# A nanobody against a DUF3896 family protein from Robertmurraya

Target sequence: MEYKERVFVMNYDEIKHDITLKIEGLQKRLDDPDLTPSESEMIQNMIDNYQYISELAEMNHYHRGLL

Starting nanobody, numbered sequentially along the chain: QVQLVESGGGLVQAGGSLRLSCAASGRTLSPYFMGWFRQAQGKEREFVATILWSNGFIYYTNSVKGRFTISRDDATNTVYLQMNSLKPEDTAIYYCAATRLRRGGSSSGPSAISYWGQGTQVTVSS

Here is the predicted structure of the unmutated complex.
Amino acid sequence: MEYKERVFVMNYDEIKHDITLKIEGLQKRLDDPDLTPSESEMIQNMIDNYQYISELAEMNHYHRGLL
Amino acid sequence: QVQLVESGGGLVQAGGSLRLSCAASGRTLSPYFMGWFRQAQGKEREFVATILWSNGFIYYTNSVKGRFTISRDDATNTVYLQMNSLKPEDTAIYYCAATRLRRGGSSSGPSAISYWGQGTQVTVSS
């Protein structure tokens, strides 16, 4: 049986976990009733950027590039 | 098409520093995440750091946070990775990558195209 690198699996899982926590914190900030529309948009953009990084890490982790 | 050329790899003692460069040519970089992946012998490729070209948004994997710094130079279309406090476990081939943002009027499919450099070897001796 081929040895699976726990460090490699943990890197991907760690990134997804870290990003999940960051997004959860940002979503709680969106619940602040005192936010301006500009602040709300800025927070949503940060959430979108973290979501993209999670997808990028997953896609490039499994694919090794495109042909 | 985006062409990527890495440089700056080498052999260094633990605790030392190296600076990797990745020069990009071809298309505009504004819709791209630029970044670094690495692959150690016998392991799968892992994410290291990325920067969104348009606004400078940066993300690091935890194992390099505080030690590595990614940056960009718009004038030369170059992304850098400053690697400080290097450890033997940082030994790997480092690949520059450019990944186009999925959102650009398309929600899936080929819009997730990534370009890769040839890689540059980093070896950290204990």
């Amino acid at each position: 049986m081929e040895y699976k690198e726990r460090v490699f699996v943990m890197n991907y899982d760690e990134i997804k976990h870290d990003i999940t926590l960051k997004i959860e914190g940002l979503q709680k900030r969106l619940d602040d009733p005192d936010l301006t529309p500009s602040e709300s948009e800025m927070i949503q953009n940060m959430i979108d950027n973290y979501q993209y990084i999670s997808e990028l890490a997953e896609m490039n982790h499994y694919h090794r590039g495109l042909l | 098409q985006v062409q990527l050329v890495e440089s700056g790899g080498g052999l260094v003692q633990a605790g030392g520093s190296l600076r990797l460069s990745c020069a990009a040519s071809g298309r505009t970089l504004s819709p791209y995440f630029m970044g670094w992946f690495r692959q150690a012998q016998g392991k799968e490729r892992e994410f290291v750091a990325t920067i969104l070209w348009s606004n400078g948004f940066i993300y690091y994997t935890n194992s390099v946070k505080g030690r590595f710094t990614i940056s960009r130079d718009d004038a030369t279309n170059t992304v850098y990775l400053q690697m400080n406090s290097l450890k033997p476990e940082d030994t790997a081939i480092y690949y520059c990558a450019a990944t186009r943002l999925r959102r650009g009027g398309s929600s899936s499919g080929p819009s997730a195209i990534s370009y890769w450099g040839q890689g540059t070897q980093v070896t950290v001796s204990s």

All structures and binding effects described here were computed, and none was measured.

## CDR2 and the target's Asn49 to Ile53

The first round put leucine in place of the binder's Phe57, a CDR2 residue that lay against the target's Asn49, Tyr50 and Ile53. The substitution was predicted to impair binding, and the starting nanobody remained the working design. The variant could not be placed reliably on the target. Leucine may have been too small to cover the surface that the flat ring had covered.

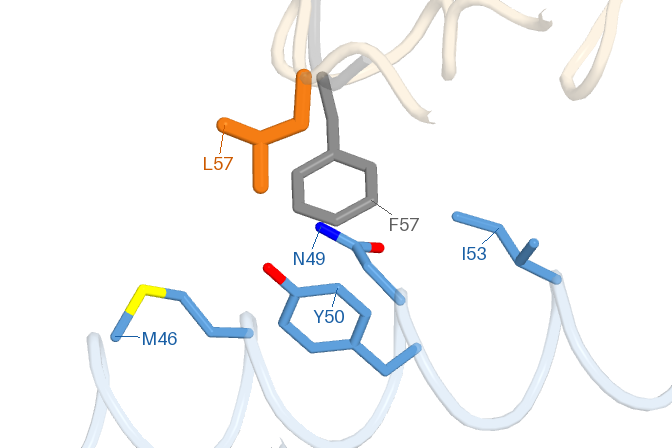
Leucine in place of Phe57, overlaid on the earlier pose near target Asn49, Tyr50 and Ile53, with the old side chain gray, the new one orange and target residues blue. The close-ups each come from a single predicted structure, whose polar contacts are dashed; the text follows the consensus of the predictions, so the two can differ.

## The loops around the target's Tyr52 and Glu55

Next came phenylalanine in place of Arg103 in CDR3, where the arginine only grazed the target's Asp48. Predicted affinity rose, and this became the working design. The binder shifted, bringing the new ring against the target's Tyr52, Glu55 and Leu56, while its own Phe37 left Leu56. Trading a little-used charge for nonpolar contact probably helped.

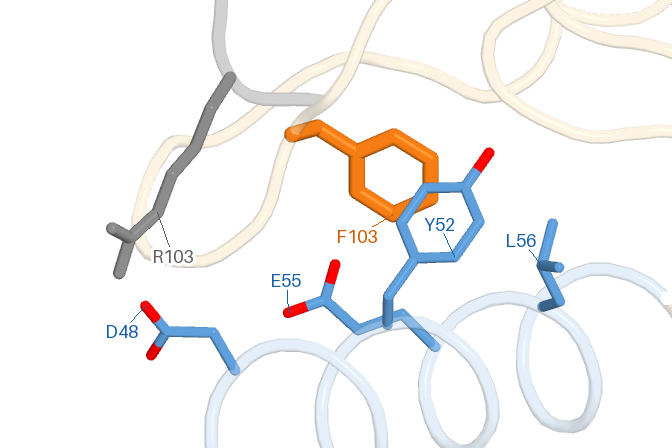
Phenylalanine in place of Arg103, with target Asp48, Tyr52, Glu55 and Leu56.

Round three combined arginine in place of Leu52 in CDR2 with arginine in place of Leu101 and leucine in place of Ala112 in CDR3. The binder's Leu52 had rested on the target's Asn49 and Tyr52, Leu101 had brushed Tyr52, and Ala112 had no consistent partner. The variant came out far ahead in the prediction, and all three substitutions were carried forward.

The pose moved again. Arg52 formed a salt bridge with the target's Asp48 and a hydrogen bond with Asn49. Arg101 bridged Asp48 and Glu55, lay against Tyr52 and made a backbone hydrogen bond with it. Leu112 settled on Glu55, Leu56 and Met59. Positive charges now met acidic side chains and a nonpolar group met a largely greasy patch, but this round alone could not apportion the credit.

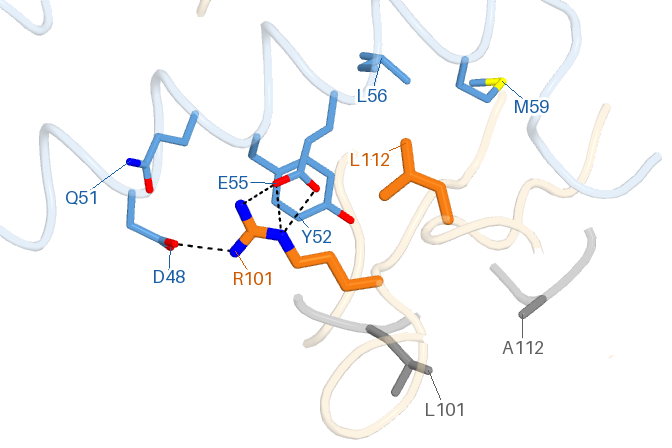
Leucine in place of Ala112 and arginine in place of Leu101, with the old binder overlaid on the new pose near target Asp48, Tyr52, Glu55 and Met59.

Round four put leucine back in place of Arg101, the binder's link to the target's Asp48, Glu55 and Tyr52. Predicted affinity fell sharply, so the arginine stayed. No dependable pose emerged. Leucine cannot form salt bridges, which suggested that the design relied on that charge pairing.

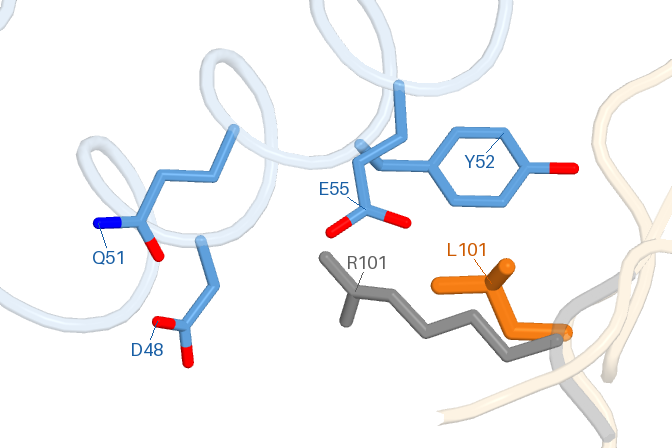
Leucine in place of Arg101, with target Asp48, Gln51, Tyr52 and Glu55.

## The edges of CDR2 and CDR1

The binder's Tyr59, in CDR2, touched the target's Ile15, Ile19, Tyr50 and Ile53 and hydrogen-bonded to Asp18. Arginine in place of Tyr59 was predicted to be strongly deleterious and was dropped. The model found no convincing arrangement for the complex. Even with an aspartate nearby, a flexible, charged side chain was probably a poor replacement for a ring among isoleucines.

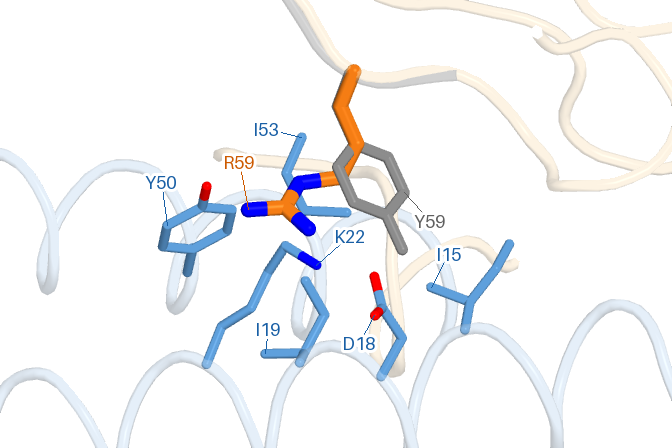
Arginine in place of Tyr59, overlaid on the earlier pose near target Ile15, Asp18, Ile19, Tyr50 and Ile53.

Round six tried aspartate in place of Pro31, a CDR1 residue at the fringe of the target's Tyr52. It was predicted to improve binding and joined the working design. Asp31 made just as little contact, although the binder's Ser114 now reached the target's Met59. The contacts offered no clear explanation for the gain.

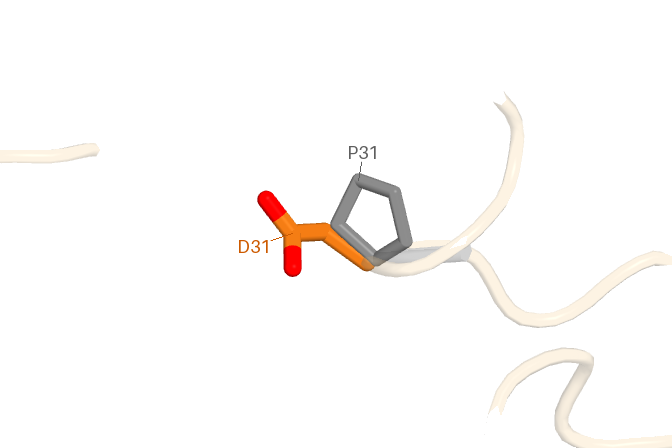
Aspartate in place of Pro31, with no target residue close enough to be drawn.

Round seven brought aspartate in place of Phe33, phenylalanine in place of Arg52 and tyrosine in place of Arg101. Phe33, in CDR1, had covered the target's Tyr52 and Ile53. Both arginines had paired with Asp48, and Arg101 also with Glu55. The combination came out far behind in the prediction and was discarded. Its position on the target was uncertain. Losing the positive charges and putting an acid against nonpolar surface could each have contributed.

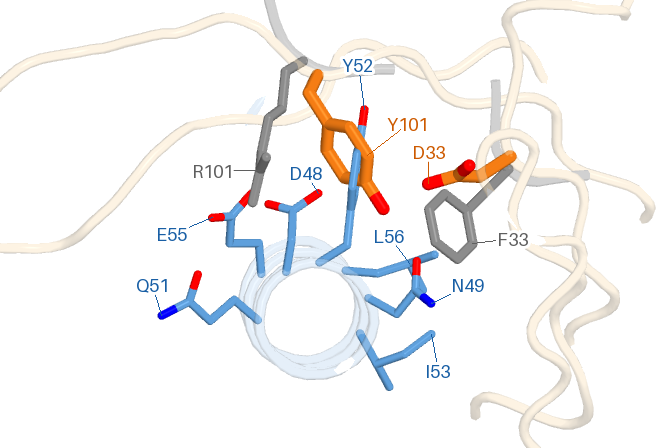
Tyrosine in place of Arg101 and aspartate in place of Phe33, overlaid on the earlier pose near target Asp48, Tyr52, Ile53 and Glu55.

Round eight placed tryptophan in place of Tyr59, again at the target's isoleucine cluster and Asp18. This was predicted to be about neutral, and tyrosine was retained. Trp59 kept Ile15 and Ile53 but gave up Ile19, Tyr50 and the hydrogen bond. Other binder residues seemed to compensate: Phe47 reached the target's Ile53 and Ala57, and Asn62 bonded to Asp18. Taken with the arginine result, this pointed to a preference for an aromatic ring.

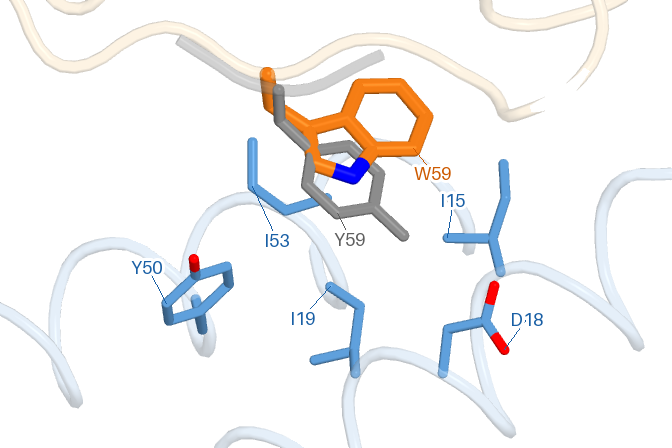
Tryptophan in place of Tyr59, with target Ile15, Asp18, Ile19, Tyr50 and Ile53.

## The target's Asp48 and the patch beside Met59

Round nine introduced serine in place of Leu112, which sat on the target's Glu55, Leu56 and Met59. Predicted affinity fell steeply, and leucine stayed. Ser112 only skimmed Met59 and Leu67, and the binder's Pro110 lost touch with Glu55. Serine was probably too small and polar to cover the patch.

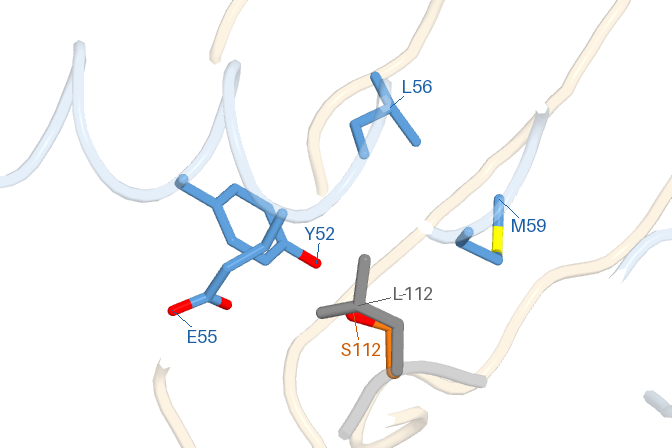
Serine in place of Leu112, with target Tyr52, Glu55, Leu56 and Met59.

The binder's Arg52 paired with the target's Asp48, bonded to Asn49 and by now also leaned on Tyr52. Glutamate in place of Arg52 was predicted to impair binding severely and was rejected. Glu52 kept only a faint contact with Asn49. The charge reversal removed the salt bridge and presumably brought repulsion from Asp48.

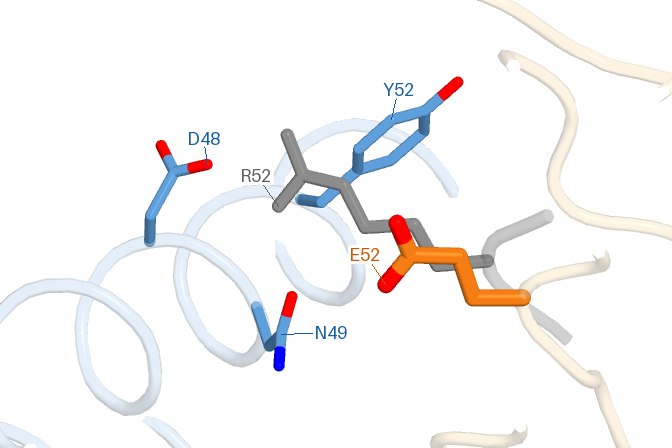
Glutamate in place of Arg52, with target Asp48, Asn49 and Tyr52.

Round eleven combined phenylalanine in place of Arg52, lysine in place of Arg100 and arginine in place of Leu112. Arg52 had engaged the target's Asp48, Asn49 and Tyr52, Arg100 in CDR3 had hardly reached Tyr52, and Leu112 had covered Glu55, Leu56 and Met59. The variant finished far behind in the prediction, leaving the working design unchanged.

In a shifted pose, Phe52 merely grazed Asn49, while Lys100 made a backbone hydrogen bond with Tyr52. Arg112 touched Met59 and formed a salt bridge with Glu55, but Arg101 lost its own bridge to Glu55 and its backbone bond with Tyr52. The new ion pair may simply have displaced an existing one, though no single substitution could be blamed.

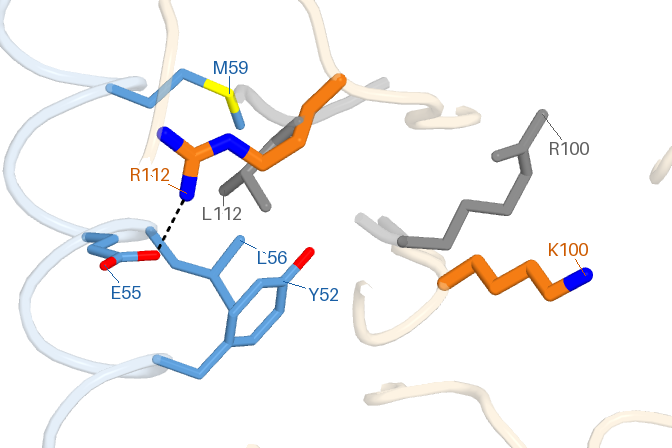
Arginine in place of Leu112 and lysine in place of Arg100, with target Tyr52, Glu55, Leu56 and Met59.

Round twelve put aspartate in place of Leu112, over the same three target residues. It was predicted to be highly deleterious and was not kept. Asp112 still touched Met59, but its negative charge sat close to Glu55, and the binder's Arg101 lost its backbone bond with Tyr52. Repulsion probably compounded the loss of nonpolar cover.

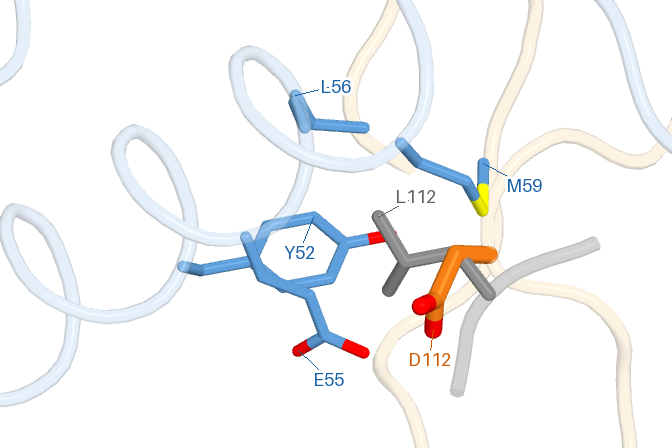
Aspartate in place of Leu112, with target Tyr52, Glu55, Leu56 and Met59.

## CDR1 and CDR3 along the target's Asp48 to Met59

Round thirteen tried leucine in place of Phe33, whose ring lay on the target's Tyr52 and Ile53. Predicted affinity rose, making this the working design. Leu33 held both contacts and added Leu56. The binder's Asp31 gained a backbone hydrogen bond with Tyr52, and Phe47 reached Ile53. A smaller side chain that was still nonpolar may have let the surfaces fit more closely.

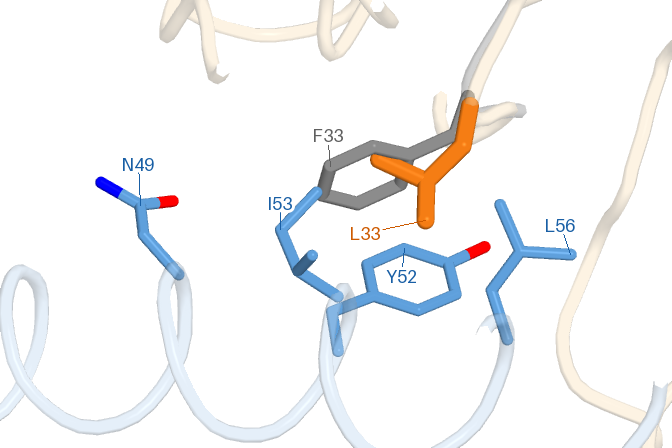
Leucine in place of Phe33, with target Asn49, Tyr52, Ile53 and Leu56.

Round fourteen combined tryptophan in place of Asp31, glutamine in place of Leu33 and serine in place of Arg52. Asp31 had bonded to the target's Tyr52, Leu33 had contacted Tyr52, Ile53 and Leu56, and Arg52 had engaged Asp48, Asn49 and Tyr52. Together they were predicted to impair binding greatly, and none was kept. The complex had no trustworthy pose. A polar group on nonpolar surface and a missing salt bridge were plausible causes, but were not tested separately here.

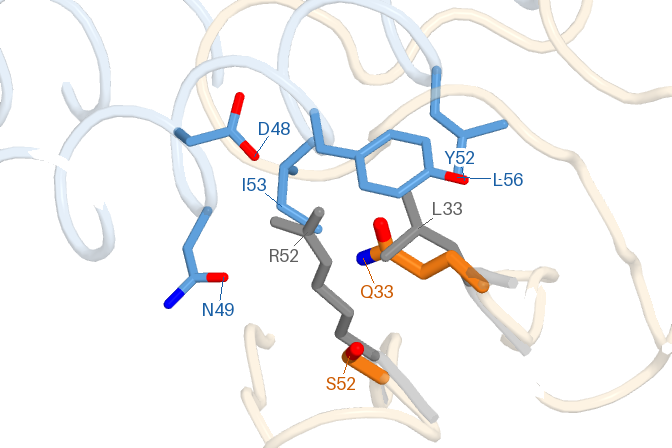
Glutamine in place of Leu33 and serine in place of Arg52, overlaid on the earlier pose near target Asp48, Asn49, Tyr52, Ile53 and Leu56.

Round fifteen tried threonine in place of Leu112, at the target's Glu55, Leu56 and Met59. Predicted affinity barely moved, and leucine remained. Thr112 contacted only Glu55, while the binder's Trp116 picked up Met59. Threonine's extra methyl group, helped by that compensation, may explain why it fared better than serine, although the working design had also changed in between.

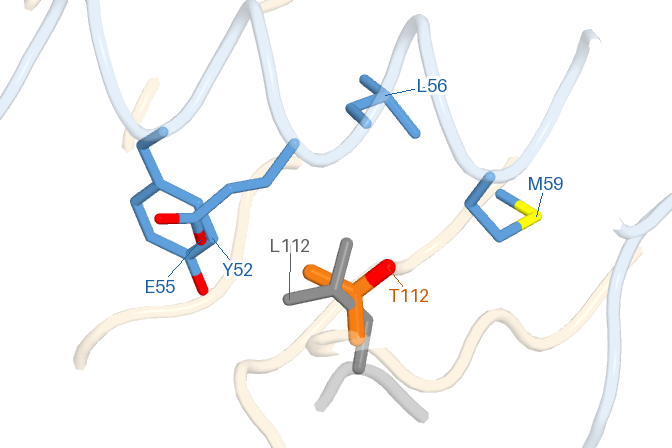
Threonine in place of Leu112, with target Tyr52, Glu55, Leu56 and Met59.

Round sixteen revisited leucine in place of Arg101, now alongside Asp31 and Leu33. The arginine still tied together the target's Asp48, Glu55 and Tyr52. The variant again came out far behind in the prediction and was set aside. Leu101 lay against Tyr52 but made no salt bridges. The binder's Arg52 also lost Asp48, and Asp31 lost its backbone bond, suggesting that Arg101 steadied the surrounding contacts.

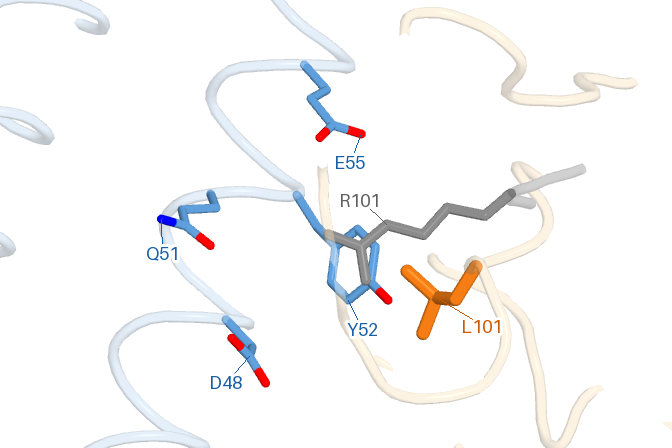
Leucine in place of Arg101 in the Leu33 design, with target Asp48, Gln51, Tyr52 and Glu55.

## The whole interface

The best design was the one from round thirteen, carrying Asp31, Leu33, Arg52, Arg101, Phe103 and Leu112. It came out far ahead of the starting nanobody in the prediction, with a confidently modelled interface.

Final sequence: QVQLVESGGGLVQAGGSLRLSCAASGRTLSDYLMGWFRQAQGKEREFVATIRWSNGFIYYTNSVKGRFTISRDDATNTVYLQMNSLKPEDTAIYYCAATRRRFGGSSSGPSLISYWGQGTQVTVSS

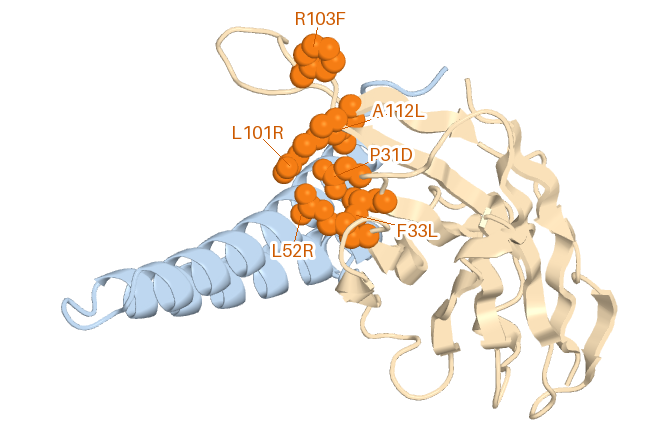
The whole final complex, with the target pale blue, the binder pale orange and side chains that differ from the start as orange spheres.

The predictions favored a binder that answered the target's acidic Asp48 and Glu55 with arginines at positions 52 and 101, while covering the neighboring helical surface with nonpolar groups. Over the target's Tyr52, Ile53 and Leu56, leucine was preferred to phenylalanine at binder position 33. Aromatic rings suited position 57, against Asn49 and Tyr50, and position 59, against Ile15 and Ile53. Position 112 favored leucine beside Leu56 and Met59, with threonine tolerated. Asp31 and Phe103 each brought a predicted gain, although the first was poorly explained and the second was not among the final design's main contacts.

What the predictions argued against was an acid facing Asp48 or Glu55, leucine at binder position 57 or 101, serine at 112, and arginine among the target isoleucines that position 59 covered.